Minibinder mutations against a hemerythrin domain-containing protein from Calditrichota

Target sequence: MKRSKYLIPLSWEHHAALVNANRVKRGLEIMAQEQIIREFIDYVWKTDLHPHFDREESVLATGADWQKVPEEFRRHMLDDHREFELLAKTIAEEDDTDRLREAMIRFSDLLDAHVRFEERQLFPAIEKVYDKTTLQRAGKELKKRHVPGCVIWKPEFWKK

Starting binder, 86 residues: MKFTKKQKEAIKLALESKKNKKAFKKMYELLKDDDYESFDELFELVDKNKDEFTDEEYEIIKNIFIPIYIFPGAFVEIYEFYFLNI

Predicted starting complex, target first:
Amino acid sequence: MKRSKYLIPLSWEHHAALVNANRVKRGLEIMAQEQIIREFIDYVWKTDLHPHFDREESVLATGADWQKVPEEFRRHMLDDHREFELLAKTIAEEDDTDRLREAMIRFSDLLDAHVRFEERQLFPAIEKVYDKTTLQRAGKELKKRHVPGCVIWKPEFWKK
Amino acid sequence: MKFTKKQKEAIKLALESKKNKKAFKKMYELLKDDDYESFDELFELVDKNKDEFTDEEYEIIKNIFIPIYIFPGAFVEIYEFYFLNI
Repeated sequence: MKRSKYLIPLSWEHHAALVNANRVKRGLEIMAQEQIIREFIDYVWKTDLHPHFDREESVLATGADWQKVPEEFRRHMLDDHREFELLAKTIAEEDDTDRLREAMIRFSDLLDAHVRFEERQLFPAIEKVYDKTTLQRAGKELKKRHVPGCVIWKPEFWKK
Repeated sequence: MKFTKKQKEAIKLALESKKNKKAFKKMYELLKDDDYESFDELFELVDKNKDEFTDEEYEIIKNIFIPIYIFPGAFVEIYEFYFLNI
């Protein structure tokens, strides 16, 4: 099934998010220094992910048509977004290296699972129940506010 | 565990796609009818065999396959956005 063109800006952002999730996973696998990975996650969270979640909640996940989406999916999206807020805070503040590493692993895994949930389950449900005019209006705003994700980062801690 | 013939061709096309739009289109035509489970299996096998790739090759493969892996319905639009603007 083809993605609605009105949701494509979010799918662009999801692509960047998954690239960065994979970078975190690789850095952890090759035992890059945890502080370097933490700084990357903090930057990506503040610059890319938190604003992306805010756009999803304020532009797309609102109004009468949103209430037509199964409650299970609506709750899943919001629960994940709130968990990311807690993880980001934990990652920024944790002094124990083992706990920091565990939080960063969880962050990477949750990001992959969350994007997969939105692209494979939530967005198809939205496309099924939203009126075209509602989706078009949201899409115009999402495209206008689209921010490309982090592409260039030094040091490239995910490489040996 | 070994890559299938189709998976080997997909990986070859992915590596060529960085500089070759025709390779990307061939890869899309090769994979467009696959289901999410087939994509999950491909990604897991790439990760299991990541030592067979340089770090650069691995990143190219993951970046190219992520659109197919997550949202095949947006694949062409994501390619045009990322690769035609580079």

The site on the target comprised a helical stretch from Ile8 to Glu29, the helical residues Arg116, Glu119 and Arg120, and loops at both ends of the chain, Met1 to Arg3 and Trp158 to Lys160. Every structure and every effect on binding described here was computed, not measured. Each round made one mutation in the running best, initially the starting binder, and was judged against it.

Round 1 made Lys62His in the binder's fourth helix. The starting binder could not be placed reliably on the target, so Lys62 had no contacts to assign. Introducing Lys62His increased the predicted affinity, and the variant became the running best. His62 rested against target Asn22. Removing a positive charge probably suited a surface rich in arginine and lysine, and the compact ring may have fitted better.

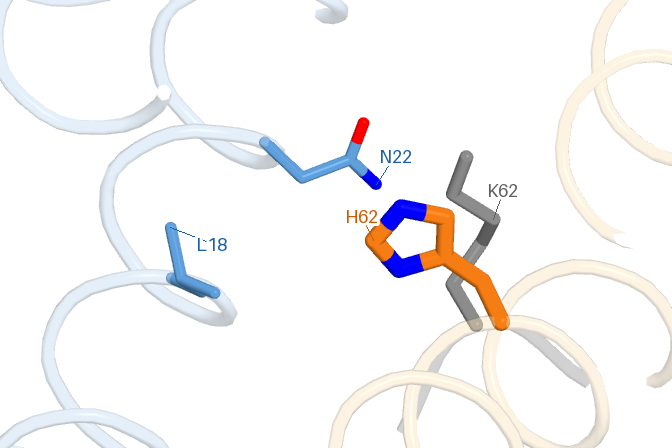
Lys62His is shown with target Leu18 and Asn22, with the old side chain in gray, the new one in orange and target residues in blue. In every panel, a dashed line is a polar contact in that particular model; the text follows the consensus of the predictions, so the two can differ.

Round 2 made Ala74Asn in the loop after the fourth helix, where the alanine touched target Arg3. The variant was predicted to bind far better and was carried forward. Asn74 lay against target Lys2, Arg3 and Ile8 and hydrogen-bonded to the Arg3 backbone. Binder Pro67 and Phe71 gained contact with target Trp12, and Phe71 also reached Ile8. Binder Glu59 lost a salt bridge to target Arg23, while binder Ile78 and Tyr82 left target His15. The new hydrogen bond likely anchored the loop and helped seat its nonpolar neighbors.

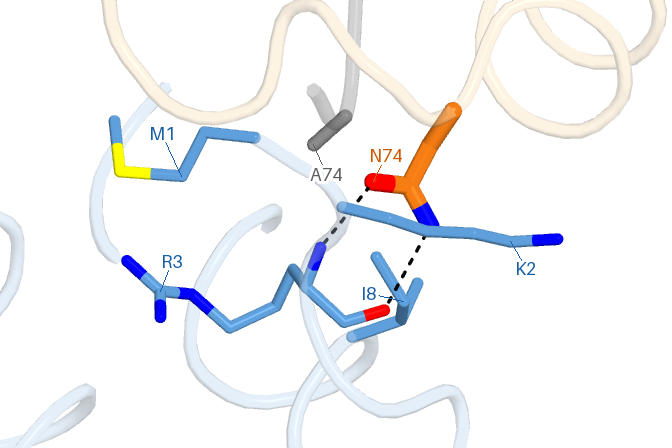
Ala74Asn is shown with target Met1, Lys2, Arg3 and Ile8, with the old binder laid onto the new pose.

Round 3 made Ile66Ala in the fourth helix, where the isoleucine sat against target His15 and Leu18. The variant looked like a much worse binder than the running best in the predictions and was dropped. Ala66 only grazed target His15, and binder Phe71 lost target Ile8, although binder Glu77 gained it. A methyl group was probably too small to cover this largely nonpolar patch.

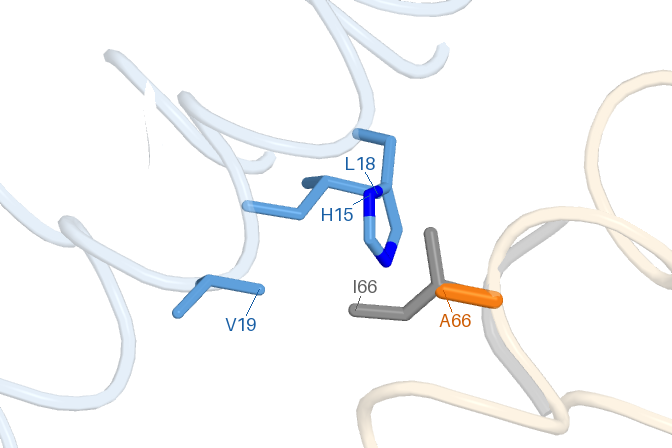
Ile66Ala is shown with target His15, Leu18 and Val19.

Round 4 made Tyr58Gly in the same helix. The tyrosine hydrogen-bonded to target Asn22 and leaned on target Arg26. Introducing Tyr58Gly sharply decreased the predicted affinity, so Tyr58 stayed. The variant had no dependable placement on the target. Glycine removed both ring and hydroxyl and may also have loosened the helix, effects that this round could not separate.

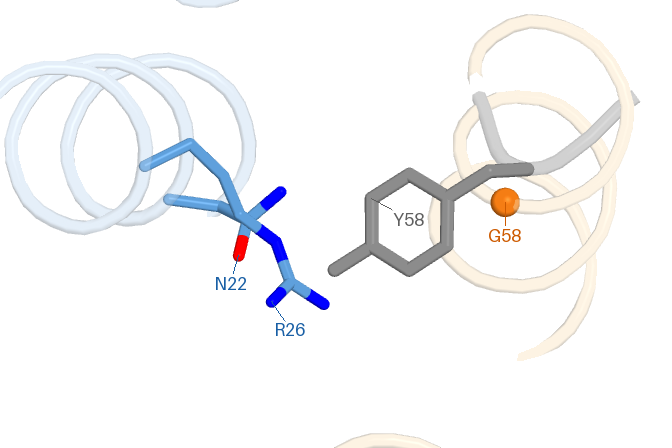
Tyr58Gly is shown with target Asn22 and Arg26.

Round 5 made Glu56Asp, also in the fourth helix, where the glutamate had no lasting contact with the target. The variant was predicted to bind better and became the running best. Asp56 formed a salt bridge with target Lys159, while binder Glu59 regained its bridge to target Arg23 and came against Trp158. Since the charge was unchanged, the shorter side chain probably held its carboxylate in a more useful place.

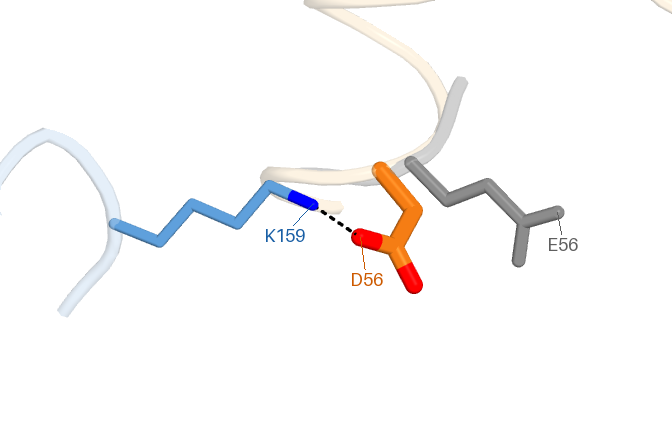
Glu56Asp is shown with target Lys159.

Round 6 made Glu77Arg in the fifth helix, where the glutamate just brushed target Ile8 and Trp12. The modelled variant looked like a far worse binder than the running best and was set aside. Arg77 made fuller contact with target Ile8, and binder Ile70 gained target Ser11, but binder Asn74 lost its contacts with target Lys2 and Arg3, including the hydrogen bond. A positive charge near the target's basic N-terminus may have displaced that anchor.

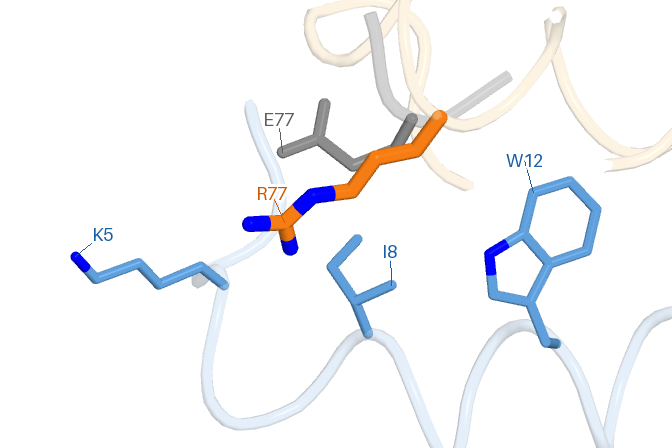
Glu77Arg is shown with target Lys5, Ile8 and Trp12.

Round 7 made Glu59Lys in the fourth helix. The glutamate formed salt bridges with target Arg23 and Lys159, and both touched and hydrogen-bonded to target Trp158. Introducing Glu59Lys greatly decreased the predicted affinity, and the mutation was not kept. No reliable complex emerged, most likely because the charge reversal turned attraction to these basic residues into repulsion.

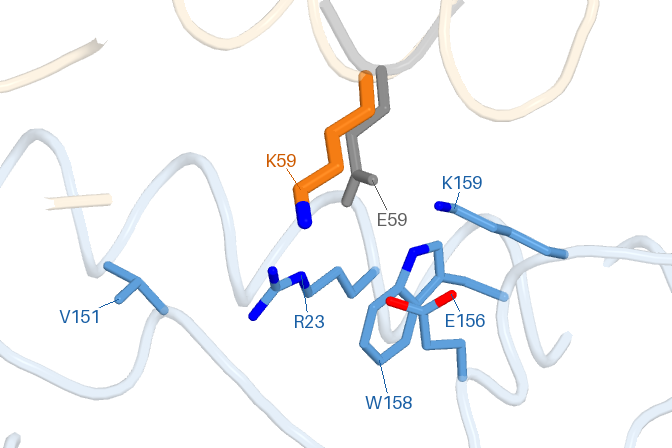
Glu59Lys is shown with target Arg23, Val151, Glu156, Trp158 and Lys159, with the variant laid onto the earlier design's pose.

Round 8 made Tyr69Ala near the end of the fourth helix. The tyrosine lay along target Arg116 and Arg120 and hydrogen-bonded to both. The variant was predicted to bind far worse and was discarded. Its position on the target was uncertain. Tyrosine can offer arginines both a flat ring and a hydrogen-bonding hydroxyl, and losing these probably left this edge of the interface unsupported.

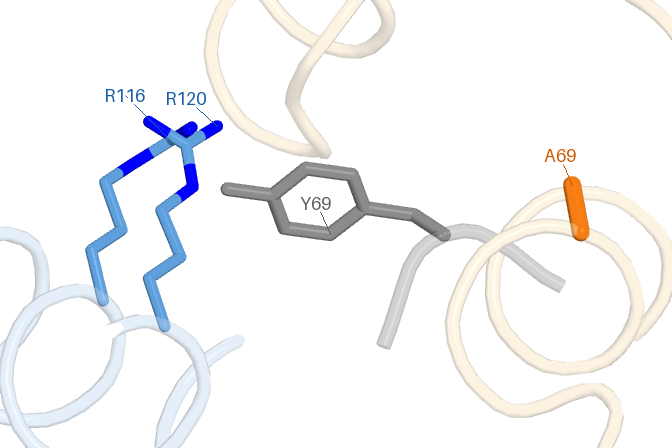
Tyr69Ala is shown with target Arg116 and Arg120, with the variant laid onto the earlier design's pose.

Round 9 made Phe81Val in the fifth helix, where the ring met target Trp12 and His15. By prediction the variant looked like a worse binder than the running best, so Phe81 was retained. Val81 still touched target Trp12 but no longer His15, and binder Glu59 eased away from target Trp158. Valine apparently preserved part of the nonpolar contact but was too short to span both target rings.

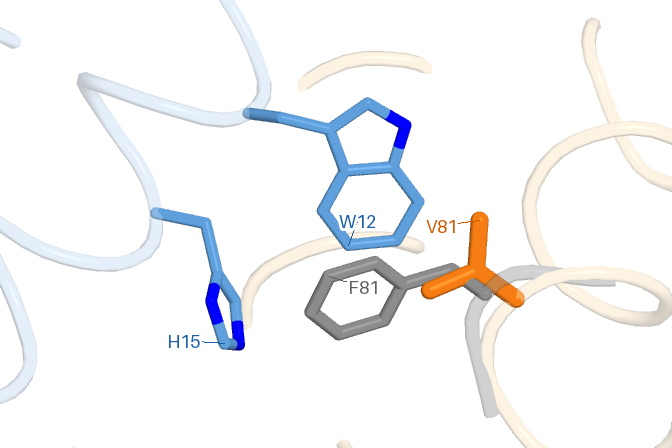
Phe81Val is shown with target Trp12 and His15.

Round 10 made Asn74Ala, restoring the original loop residue. The asparagine contacted target Lys2, Arg3 and Ile8 and hydrogen-bonded to the Arg3 backbone. Introducing Asn74Ala decreased the predicted affinity by a wide margin, and Asn74 stayed. Ala74 merely skimmed target Ile8. Binder Pro67, Phe71 and Glu59 lost their close fit to target Trp12, Ile8 and Trp158, respectively, while binder Ile70 reached target Leu18 and binder Tyr82 reached target His15. This mirrored round 2 and supported an anchoring role for the amide.

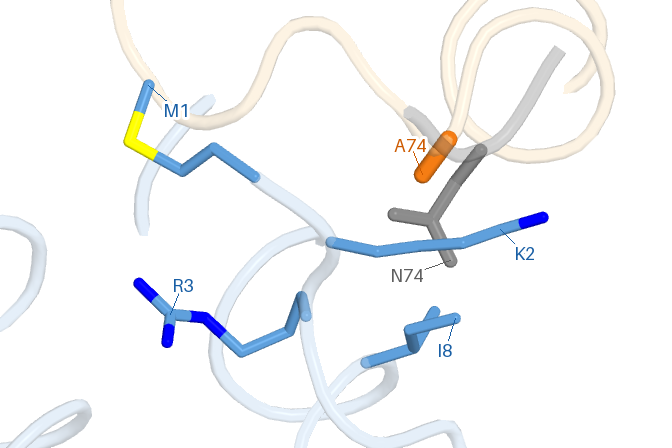
Asn74Ala is shown with target Met1, Lys2, Arg3 and Ile8.

Round 11 made Asn74Glu, putting an acid in place of the amide that bonded to the target's Arg3 backbone. The variant was predicted to bind much worse and was dropped. Glu74 touched target Lys2 and formed a salt bridge with it, but the Arg3 bond was gone. Binder Gly73 lost its backbone hydrogen bond to target Met1, and binder Pro67 left target Trp12. An exposed charge pair seemed a poor replacement for those backbone bonds.

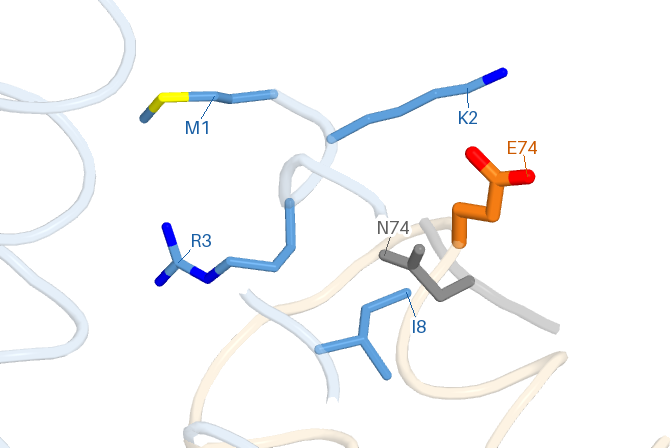
Asn74Glu is shown with target Met1, Lys2, Arg3 and Ile8.

Round 12 repeated Ile66Ala, now in the binder carrying Asp56, where the isoleucine covered target His15, Leu18 and Val19. The variant looked like a far worse binder than the running best in the models and was rejected. Ala66 kept only a faint contact with target Leu18, which binder Ile70 now reached. Binder Tyr58, Pro67 and Phe71 lost contact with target Arg26, Trp12 and Ile8, respectively. Losses on both sides suggested that the bulk of Ile66 helped seat the whole helix.

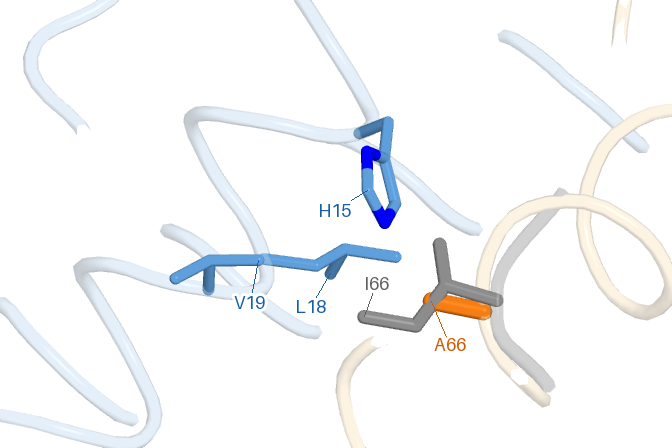
Ile66Ala is shown with target His15, Leu18 and Val19.

Round 13 made Asn74Trp, placing a large ring where the asparagine met target Lys2, Arg3 and Ile8. Introducing Asn74Trp greatly decreased the predicted affinity, leaving the running best as it was. Trp74 touched the same residues but made no hydrogen bond to the Arg3 backbone. Binder Tyr69 and Ile70 gained target Leu18, while binder Pro67 left target Trp12 and binder Phe71 left target Ile8. Alanine, glutamate and tryptophan all lacked the Arg3 bond, suggesting that it mattered more than size or charge.

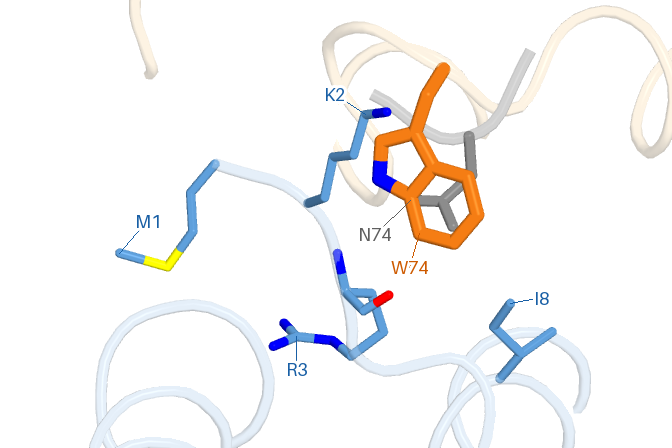
Asn74Trp is shown with target Met1, Lys2, Arg3 and Ile8.

Round 14 made Asp55Asn in the fourth helix. The aspartate formed a salt bridge with target Arg26, touched Lys159 and hydrogen-bonded to the Lys160 backbone. The variant was predicted to bind far worse and was not carried forward. It could not be positioned on the target with confidence. Asparagine has nearly the same shape as aspartate, so the missing negative charge was the likely cause.

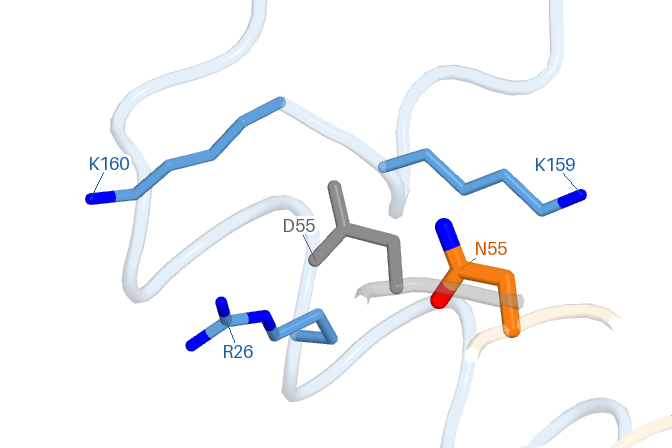
Asp55Asn is shown with target Arg26, Lys159 and Lys160.

Round 15 made Lys50Tyr in the third helix, where the lysine rested against target Arg26, bringing like charges close together. The computed variant looked like a much worse binder than the running best, so Lys50 remained. Tyr50 still touched target Arg26, but binder Asp55 lost its salt bridge to that arginine. Binder Glu59 and Asn74 also lost their close fit to target Trp158 and Arg3, respectively, while binder Glu77 gained target Ile8. The ring may have disturbed Arg26 enough to outweigh any relief of repulsion.

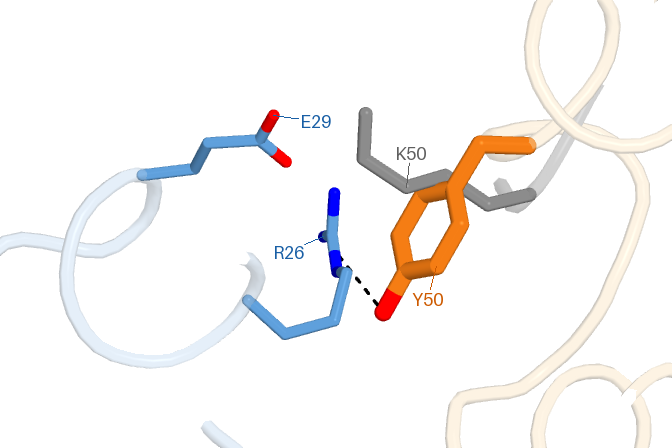
Lys50Tyr is shown with target Arg26 and Glu29.

Round 16 made Ile78Leu in the fifth helix, where the isoleucine sat against target Trp12. Introducing Ile78Leu sharply decreased the predicted affinity, and the mutation was dropped. Leu78 hardly reached target Trp12, and binder Phe71 and Glu59 lost their close fit to target Ile8 and Trp158, respectively. The two side chains differ only in branching, so shape probably mattered, though the contacts did not fully explain so large an effect.

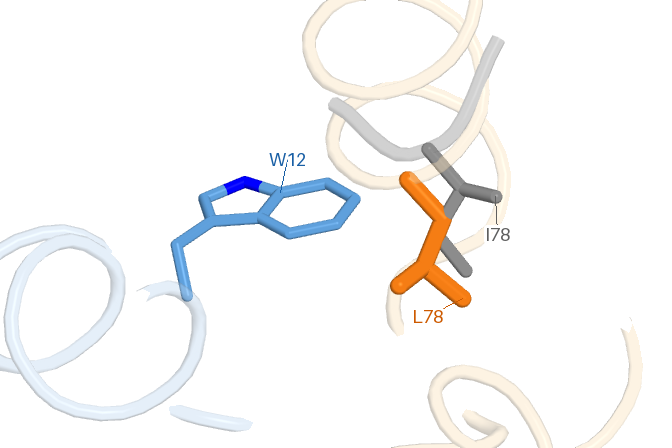
Ile78Leu is shown with target Trp12.

Round 17 made Ile66Pro at the helical position covering target His15, Leu18 and Val19. The variant was predicted to bind far worse and was discarded. Its placement on the target was unresolved. Like alanine, proline lacked the reach of isoleucine, and directly before binder Pro67 it probably distorted the helix as well.

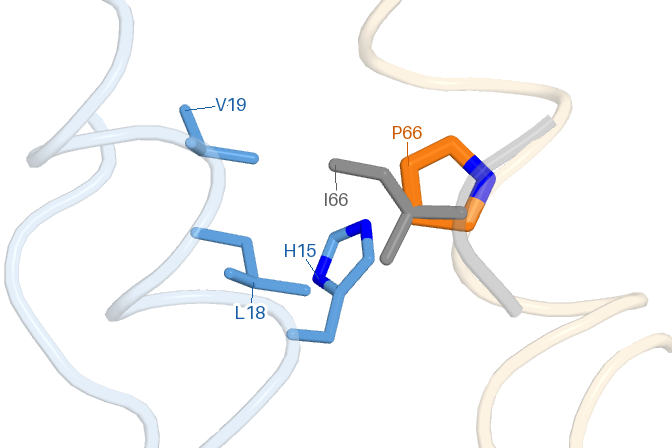
Ile66Pro is shown with target His15, Leu18 and Val19, with the variant laid onto the earlier design's pose.

Round 18 made Gly73Pro in the loop, where the glycine's backbone hydrogen-bonded to that of target Met1. The variant looked like a far worse binder than the running best in the predictions, and Gly73 was kept. Pro73 made no persistent target contact. Binder Pro67, Phe71 and Glu59 lost their close fit to target Trp12, Ile8 and Trp158, respectively, while binder Ile70 gained target Leu18. Proline is rigid and has no backbone NH, and either feature could have prevented the pairing with Met1.

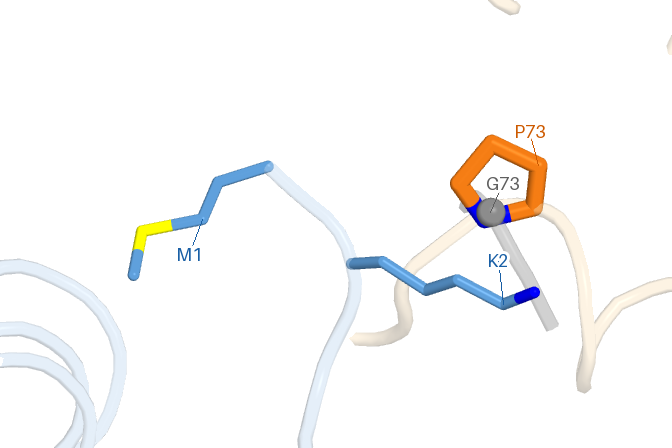
Gly73Pro is shown with target Met1 and Lys2.

The best design overall was Glu56Asp/Lys62His/Ala74Asn, reached in round 5. It was predicted to bind far better than the starting binder, with a confidently modelled interface.

Final binder sequence: MKFTKKQKEAIKLALESKKNKKAFKKMYELLKDDDYESFDELFELVDKNKDEFTDDEYEIIHNIFIPIYIFPGNFVEIYEFYFLNI

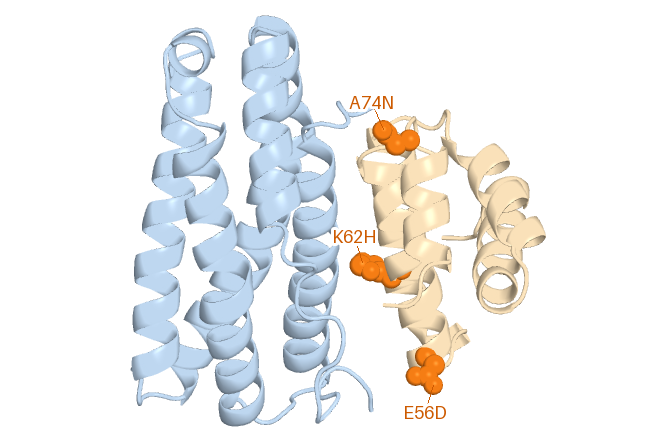
The whole final complex is shown with the target in pale blue, the binder in pale orange and the side chains that differ from the start as orange spheres.

Taken together, the predictions favored a binder with a closely fitted nonpolar center and polar anchors around it. The center called for a bulky aliphatic side chain, binder Ile66, over target His15, Leu18 and Val19. Around target Trp12, binder Ile78 was preferred to leucine and the ring of Phe81 to valine. Binder Pro67, Ile70 and Phe71 completed this surface but were never varied.

The basic patch of target Arg23, Arg26 and Lys159 favored acids at binder positions 55, 56 and 59, with aspartate preferred to glutamate at 56. Beside them, binder Tyr58 and His62 suited target Asn22, while binder Tyr69 supplied a ring and hydroxyl for target Arg116 and Arg120. Binder Asp40 also paired with those arginines, and binder Asp47 with target Lys25, though neither was tested. The target's N-terminus favored hydrogen bonds to its backbone, from binder Gly73 and the small amide of Asn74.

The predictions argued against positive charge at binder positions 59, 62 and 77, neutralizing Asp55, shrinking the large contact residues, and proline at 66 or 73. They also disfavored tyrosine in place of Lys50, despite the lysine's like-charged neighbor. A new salt bridge or a larger side chain was not expected to help when it cost an existing anchor.